# Reading the interface between a minibinder and PleD

The starting design is a 93-residue minibinder that sets three helices against the response regulator PleD from Pseudomonadota. All structures and binding effects described here are inferred by computation, not observed in experiments.

Target sequence: MPAISDQDILGSRLLIIDDEAANIGLLETLLADEGFEQVLSTTDPSRCEALVSAFQPDLILLDLWMPEVDGFEVLARLDQHQQGYLPVIVLTADASRRTRHRALALGARDLLTKPLDALDVMLRIWNQLETVQLFRRLQRHVDGLDSPGAGLRGRL

Starting design: NPDNTFLGRMYNSYVNPPKGNSPEDKIRRAMFPVIDALNILSYLITKTRMEVQEMKEEGADPKDIEKLERKVEELREIRAVLLAILIALRGML

Backbone model:
């Protein structure tokens, strides 16, 4: 089985949801510097489900605190939207254990506390995208064995 | 050294800034403290905005709320300058 290449990772589609445009600008700049070419962003969390459907992201970065929308509610809506394996990394200024456990219970695959460390953010994105690529390889293998029923899809 | 992988390059970029004298090396060294400052400002702005929200919910004096809202805007102005600097530095690569 061939290793997951850097090109496979860097070709991934990333969606950023953060009500502060400058936070988006920083992340977009860091991601572009690393070679990610397919990054979509929004400052309007009410658009998240439509953007997921239209853009088909491989990973979502979600800022948890937004004044008009509860970030936990956005996280729960993304989990209910279900489009295969779609990891959400949550960004938060609240390091409390309660916030971490709640985000994970609502489907977040990882949580990063502010102030963000650029290396930590990029490593976490990379690790989640490797998982996405492995999930896709497994899904293709299972689909090649005829109708495998309730495989890995929809249960993760 | 097999640091040419994506992870190896990323680790070296953020942990061991380049030490050479090439224009690219100088630009990348300058980007690190700007990125660090931007992340700190993002945190400070978020925390200050959360305090504003708490004051509004508690019915604090509108003048105290307005003072703190001005602090948020001052921090945002500093962040906007630093972000423009980061974008310009990256564009020179």
């Amino acid at each position: 089985m061939p290793a997951i290449s850097d090109q496979d990772i860097l070709g991934s589609r990333l969606l950023i949801i953060d009500d502060e445009a400058a936070n988006i600008g920083l992340l977009e700049t860091l991601l572009a510097d690393e070679g990610f070419e397919q990054v979509l962003s929004t400052t309007d969390p009410s658009r998240c489900e439509a953007l997921v459907s239209a853009f088909q992201p491989d990973l979502i970065l979600l800022d948890l605190w937004m004044p008009e929308v509860d970030g936990f509610e956005v996280l729960a809506r993304l989990d209910q939207h279900q489009q295969g394996y779609l990891p959400v990394i949550v960004l938060t200024a609240d390091a409390s254990r309660r916030t971490r456990h709640r985000a994970l219970a609502l489907g977040a695959r990882d949580l990063l506390t502010k102030p963000l460390d650029a290396l930590d953010v990029m490593l976490r994105i990379w690790n989640q995208l490797e998982t996405v690529q492995l999930f896709r390889r497994l899904q293709r293998h299972v689909d090649g064995l005829d109708s495998p029923g309730a495989g890995l899809r929809g249960r993760l | 050294n097999p640091d040419n992988t994506f992870l190896g390059r990323m680790y070296n970029s953020y942990v061991n800034p380049p030490k050479g004298n090439s224009p690219e090396d100088k630009i990348r060294r300058a980007m690190f403290p700007v990125i660090d400052a931007l992340n700190i400002l993002s945190y400070l702005i978020t925390k200050t905005r959360m305090e504003v929200q708490e004051m509004k919910e508690e019915g604090a004096d509108p003048k105290d709320i307005e003072k703190l809202e001005r602090k948020v805007e001052e921090l945002r102005e500093i962040r906007a300058v630093l972000l423009a600097i980061l974008i310009a530095l990256r564009g020179m690569l």

Binder helix 1 covers a greasy target patch around L119, M122, L123 and W126. Helix 2 runs from the target's D33 to the loops carrying W65, A93 and K114, while helix 3 follows the target from E20 to D33. Each mutant is compared with the template, meaning the best design so far.

## Side chains across the three helices

The first mutant, Q to H at position 53, is predicted to bind the target worse. On binder helix 2, Q53 only grazes the target's W65. With histidine, the binder sits differently and H53 meets the target's L119, so the effect reaches beyond one contact. The template keeps Q53.

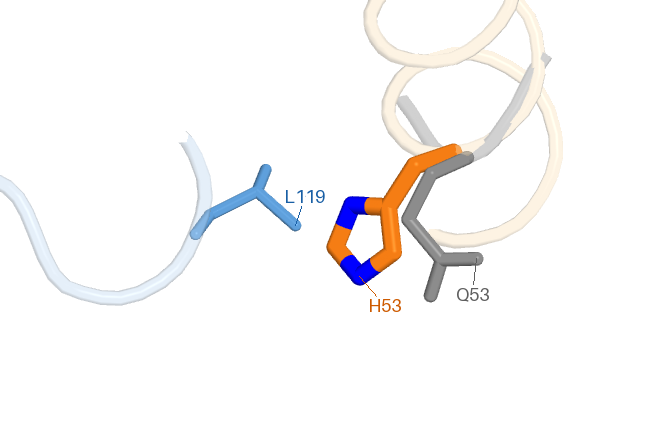
Q to H at position 53 beside target L119, with the old binder overlaid on the new pose, the old side chain gray, the new one orange and the target blue. Each close-up shows one of several predicted models, with close polar atoms joined by dashes; only those that persist from model to model count as bonds in the text.

Once L to R at position 83 is made, the modelled interaction is severely undermined. L83, on helix 3, rests against the target's A22, G25 and L26, whereas the mutant has no reliable placement. A long, charged side chain probably fits poorly on this snug, nonpolar surface.

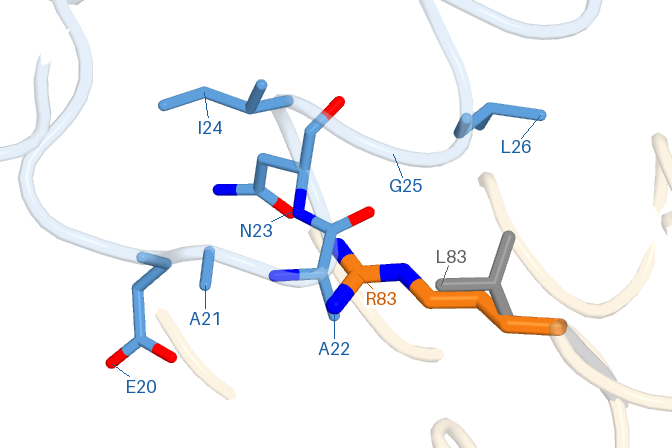
L to R at position 83, overlaid on the template's pose near target A22, G25 and L26.

With F to D at position 6, predicted binding drops sharply. This helix 1 ring nestles among the target's D6, L10, E34 and W126, and without it no clear binding arrangement emerges. Aspartate removes the aromatic surface and brings negative charge toward acidic neighbours, both plausible costs.

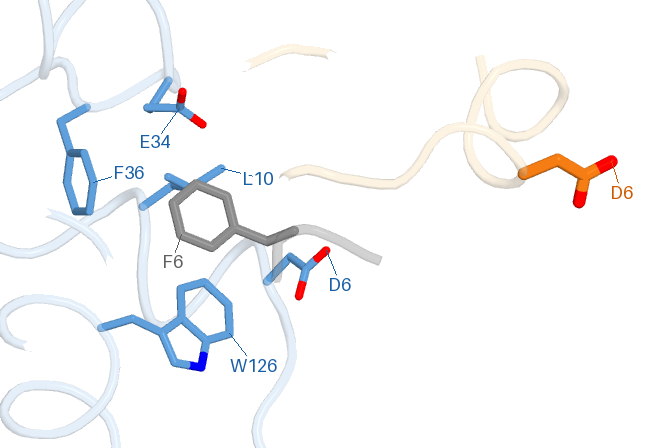
F to D at position 6, overlaid on the template's pose near target D6, L10, E34 and W126.

## Helix 2 and the target's loops

Following Y to D at position 43, the binder is expected to bind more weakly. Y43 lies across the target's A93, K114 and P115. The mutant docks differently, with D43 forming a salt bridge to target R124 but approaching the like-charged D110. The original site seems to suit a broad ring better than a short acid.

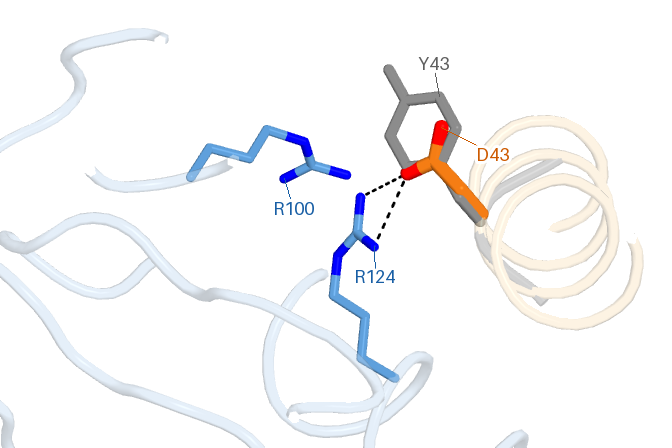
Y to D at position 43 near target R100 and R124, with the old binder overlaid on the new pose.

The mutant combining N to D at position 4 with Q to H at position 53 is predicted to bind worse. Position 4, in a binder loop, makes no lasting target contact in either form. Position 53 again moves from target W65 to L119 in an altered pose, much as it does with histidine alone. Neither replacement is kept.

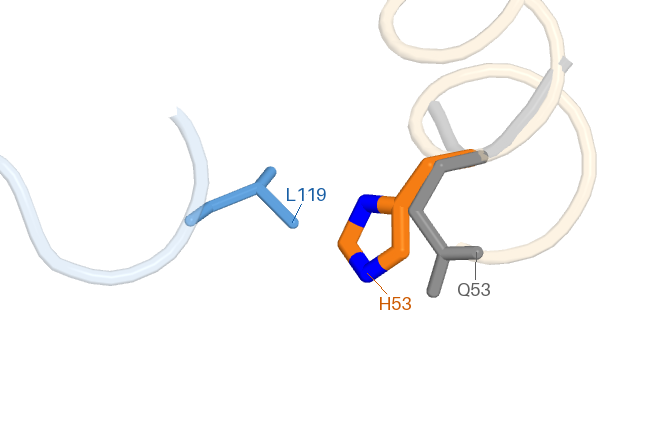
Q to H at position 53 in the double mutant, beside target L119, with the old binder overlaid.

Once N to Y at position 39 is made, the computed interaction is much weaker. The binder's N39 touches target L116 and hydrogen-bonds to its backbone, while the mutant cannot be placed with confidence. Such a bond needs precise spacing, which the much larger tyrosine probably cannot reproduce.

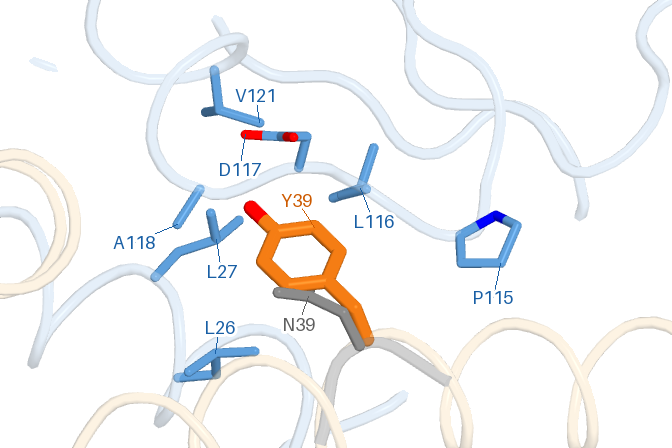
N to Y at position 39, overlaid on the template's pose near target L26, P115 and L116.

For R to Q at position 49, predicted binding goes down. The binder's R49 forms salt bridges with target D19 and E20 and leans on W65 and P67. In the mutant's different pose, Q49 touches target L123 and hydrogen-bonds to N127. Losing the positive charge likely releases an anchor on the acidic loop.

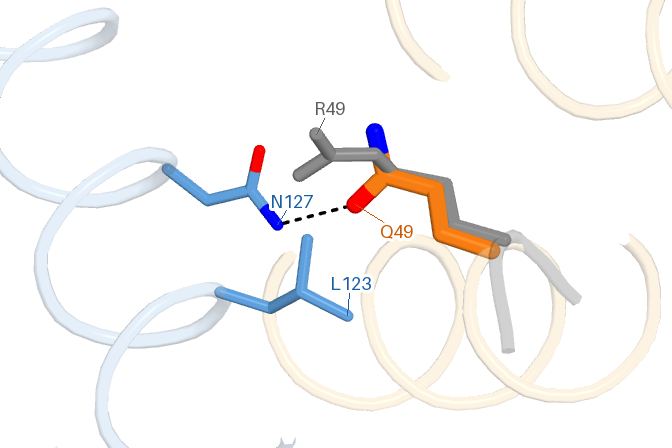
R to Q at position 49 near target L123 and N127, with the old binder overlaid on the new pose.

Following R to Y at position 49, the binder is expected to bind far more weakly. The pose changes here too, and Y49 finds no consistent partner. Neither a neutral amide nor an aromatic ring stands in for arginine, suggesting that its charge and reach matter.

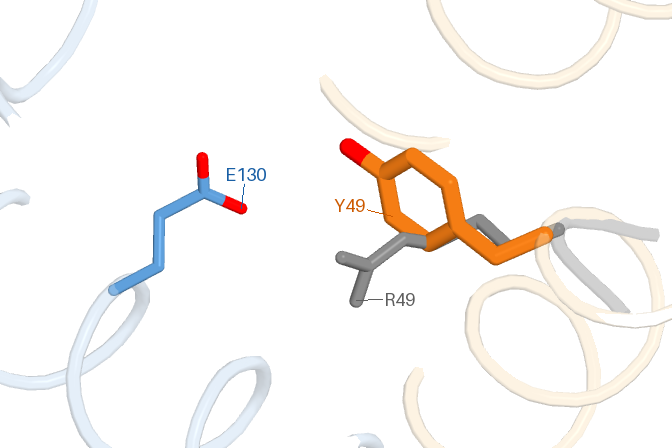
R to Y at position 49 near target E130, with the old binder overlaid on the new pose.

## Along the length of helix 2

The mutant with R to M at position 28 is predicted to bind much worse. The binder's R28 forms a salt bridge with target D33, and the mutant's placement is uncertain. Methionine is also long and flexible, so the missing charge is the likely problem.

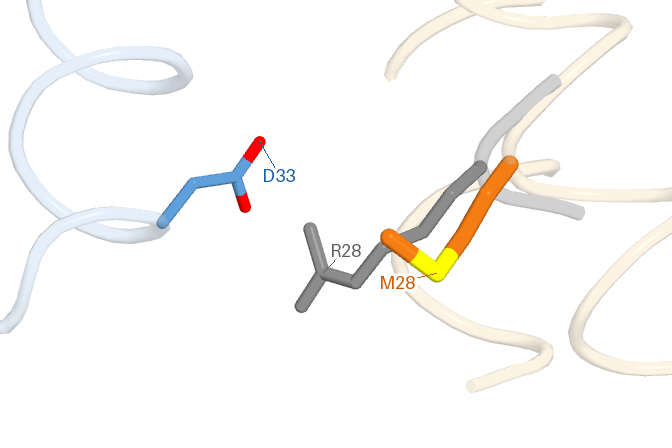
R to M at position 28 beside target D33.

Once M to L at position 50 is made, the modelled interaction is greatly weakened. The binder's M50 lies against target W65, but the leucine version yields no dependable pose. Both residues are hydrophobic, which points to shape: unbranched methionine may adapt to the tryptophan ring more easily. The starting design is still the template.

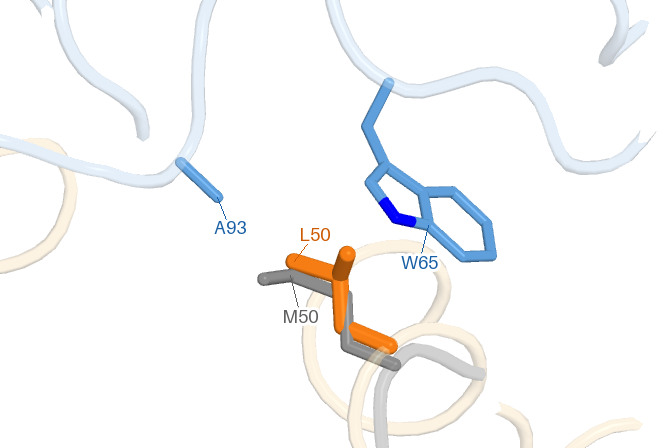
M to L at position 50, overlaid on the template's pose near target W65 and A93.

With F to L at position 32, predicted binding goes up. Neither side chain makes sustained contact with the target, so the contacts do not explain the gain. This mutant becomes the template.

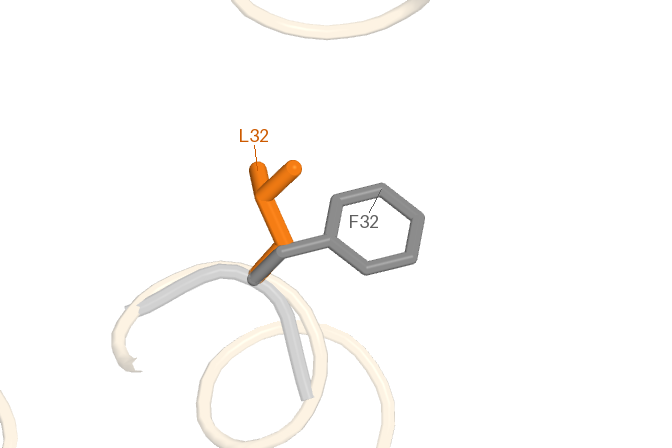
F to L at position 32, with no target residue near enough to draw.

Following Q to H at position 53 on this new template, the binder is expected to bind far more weakly. Q53 now rests against target W65, and histidine again gives a different pose, with H53 on target L119. The template keeps its glutamine.

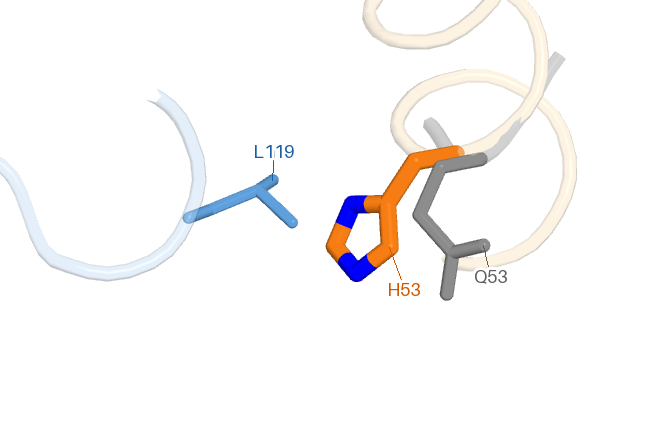
Q to H at position 53 beside target L119, with the old binder overlaid on the new pose.

The mutant pairing D to A at position 36 with Q to H at position 53 is predicted to bind better. This time H53 stays against target W65, where ring-to-ring packing is chemically reasonable. Position 36 has no persistent target contact before or after. Elsewhere, binder S42 loses a hydrogen bond to target K114, and binder T46 loses touch with W65.

Histidine alone fares far worse on the same template, so A36 appears to change how it is tolerated, though the contacts do not show why. Since A36 is not tested alone, whether H53 adds anything is unknown. Both replacements enter the template.

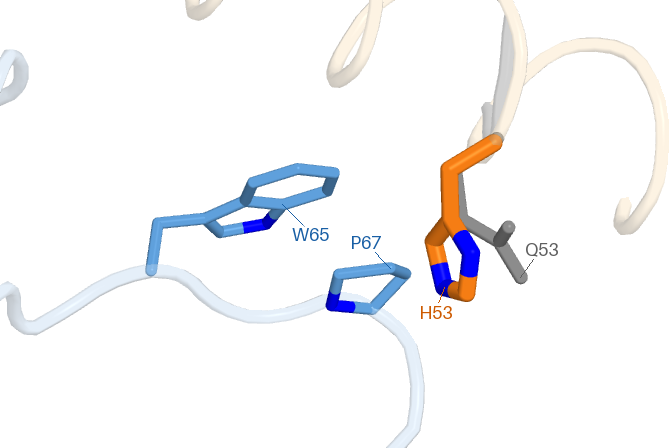
Q to H at position 53 in the double mutant, beside target W65 and P67.

## Around the target helix from A22 to E34

Once S to K at position 13 is made, the predicted interaction is strengthened. S13, on binder helix 1, has no regular partner on the target, while K13 forms salt bridges with the target's D33 and E34. Lysine apparently supplies the length and charge to engage this acidic patch, and it joins the template.

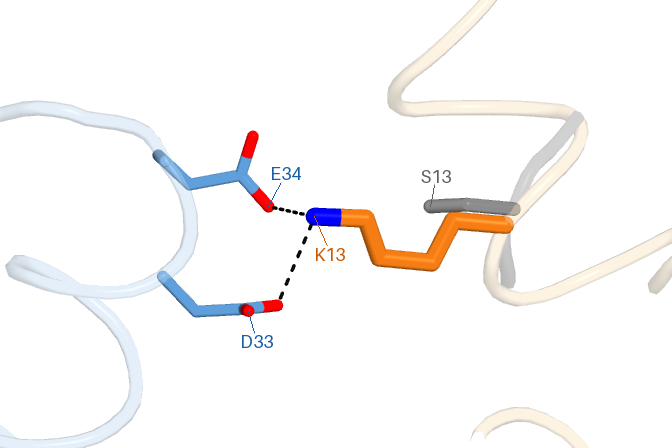
S to K at position 13 beside target D33 and E34.

For L to W at position 86, computed binding falls steeply. On helix 3, L86 touches target T29, and tryptophan extends that contact to D33. However, binder R28 loses its salt bridge to D33, and binder M10 and Y11 lose their packing against target L123 and L119, respectively. Binder F6 gains a backbone hydrogen bond to target D6, but the bulky ring seems to disturb more than it adds. L86 stays.

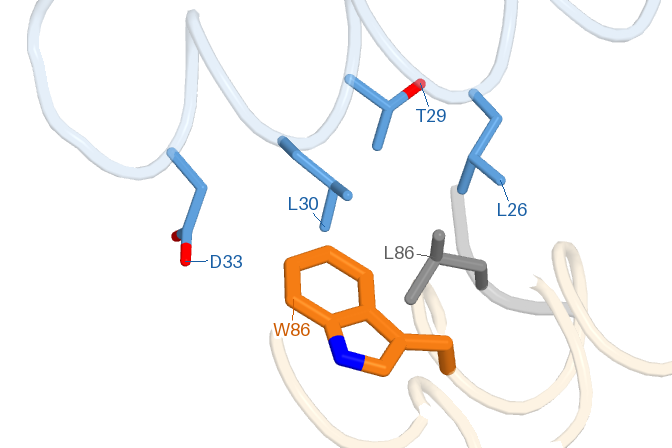
L to W at position 86 among target L26, T29, L30 and D33.

Following L to F at position 38, the binder is expected to bind about as strongly as before. On helix 2, L38 contacts target L26, and phenylalanine also reaches A22 and N23. Meanwhile, binder M10 parts from target L119 and binder L83 from target L26. The gains and losses may cancel, and the template keeps L38.

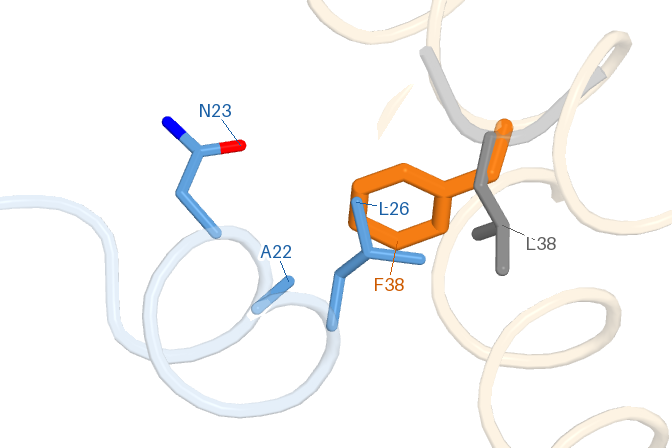
L to F at position 38 beside target A22, N23 and L26.

## The interface as a whole

The best design carries S to K at position 13, F to L at position 32, D to A at position 36 and Q to H at position 53. It is predicted to bind far better than the start, with a confidently modelled interface.

Final design: NPDNTFLGRMYNKYVNPPKGNSPEDKIRRAMLPVIAALNILSYLITKTRMEVHEMKEEGADPKDIEKLERKVEELREIRAVLLAILIALRGML

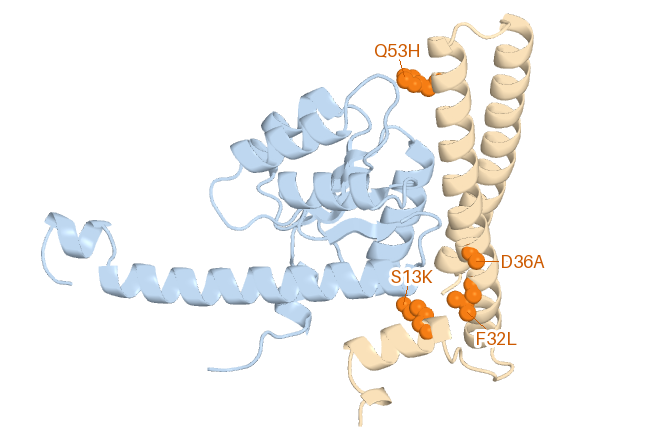
The final complex, with the target pale blue, the binder pale orange and side chains that differ from the start as orange spheres.

The predictions favor positive charge opposite PleD's acidic patches. Binder R49, R76 and R79 serve the target's D19 and E20 loop, while K13, R28 and R90 serve its D33 and E34 patch. Mutants directly support this at positions 13, 28 and 49; the rest is inferred from contacts.

They also favor well-fitted packing from the binder: aromatic rings at 6 and 43, flexible methionine at 50, and leucines at 83 and 86, with either leucine or phenylalanine at 38. A compact hydrogen-bonding residue suits position 39. L32 is favored without steady target contact, and H53 only in the company of A36.

The replacements to avoid, by these predictions, are those that neutralize the binder's R28 or R49, put charge at 6, 43 or 83, add a large ring at 39 or 86, or treat leucine as interchangeable with methionine at 50.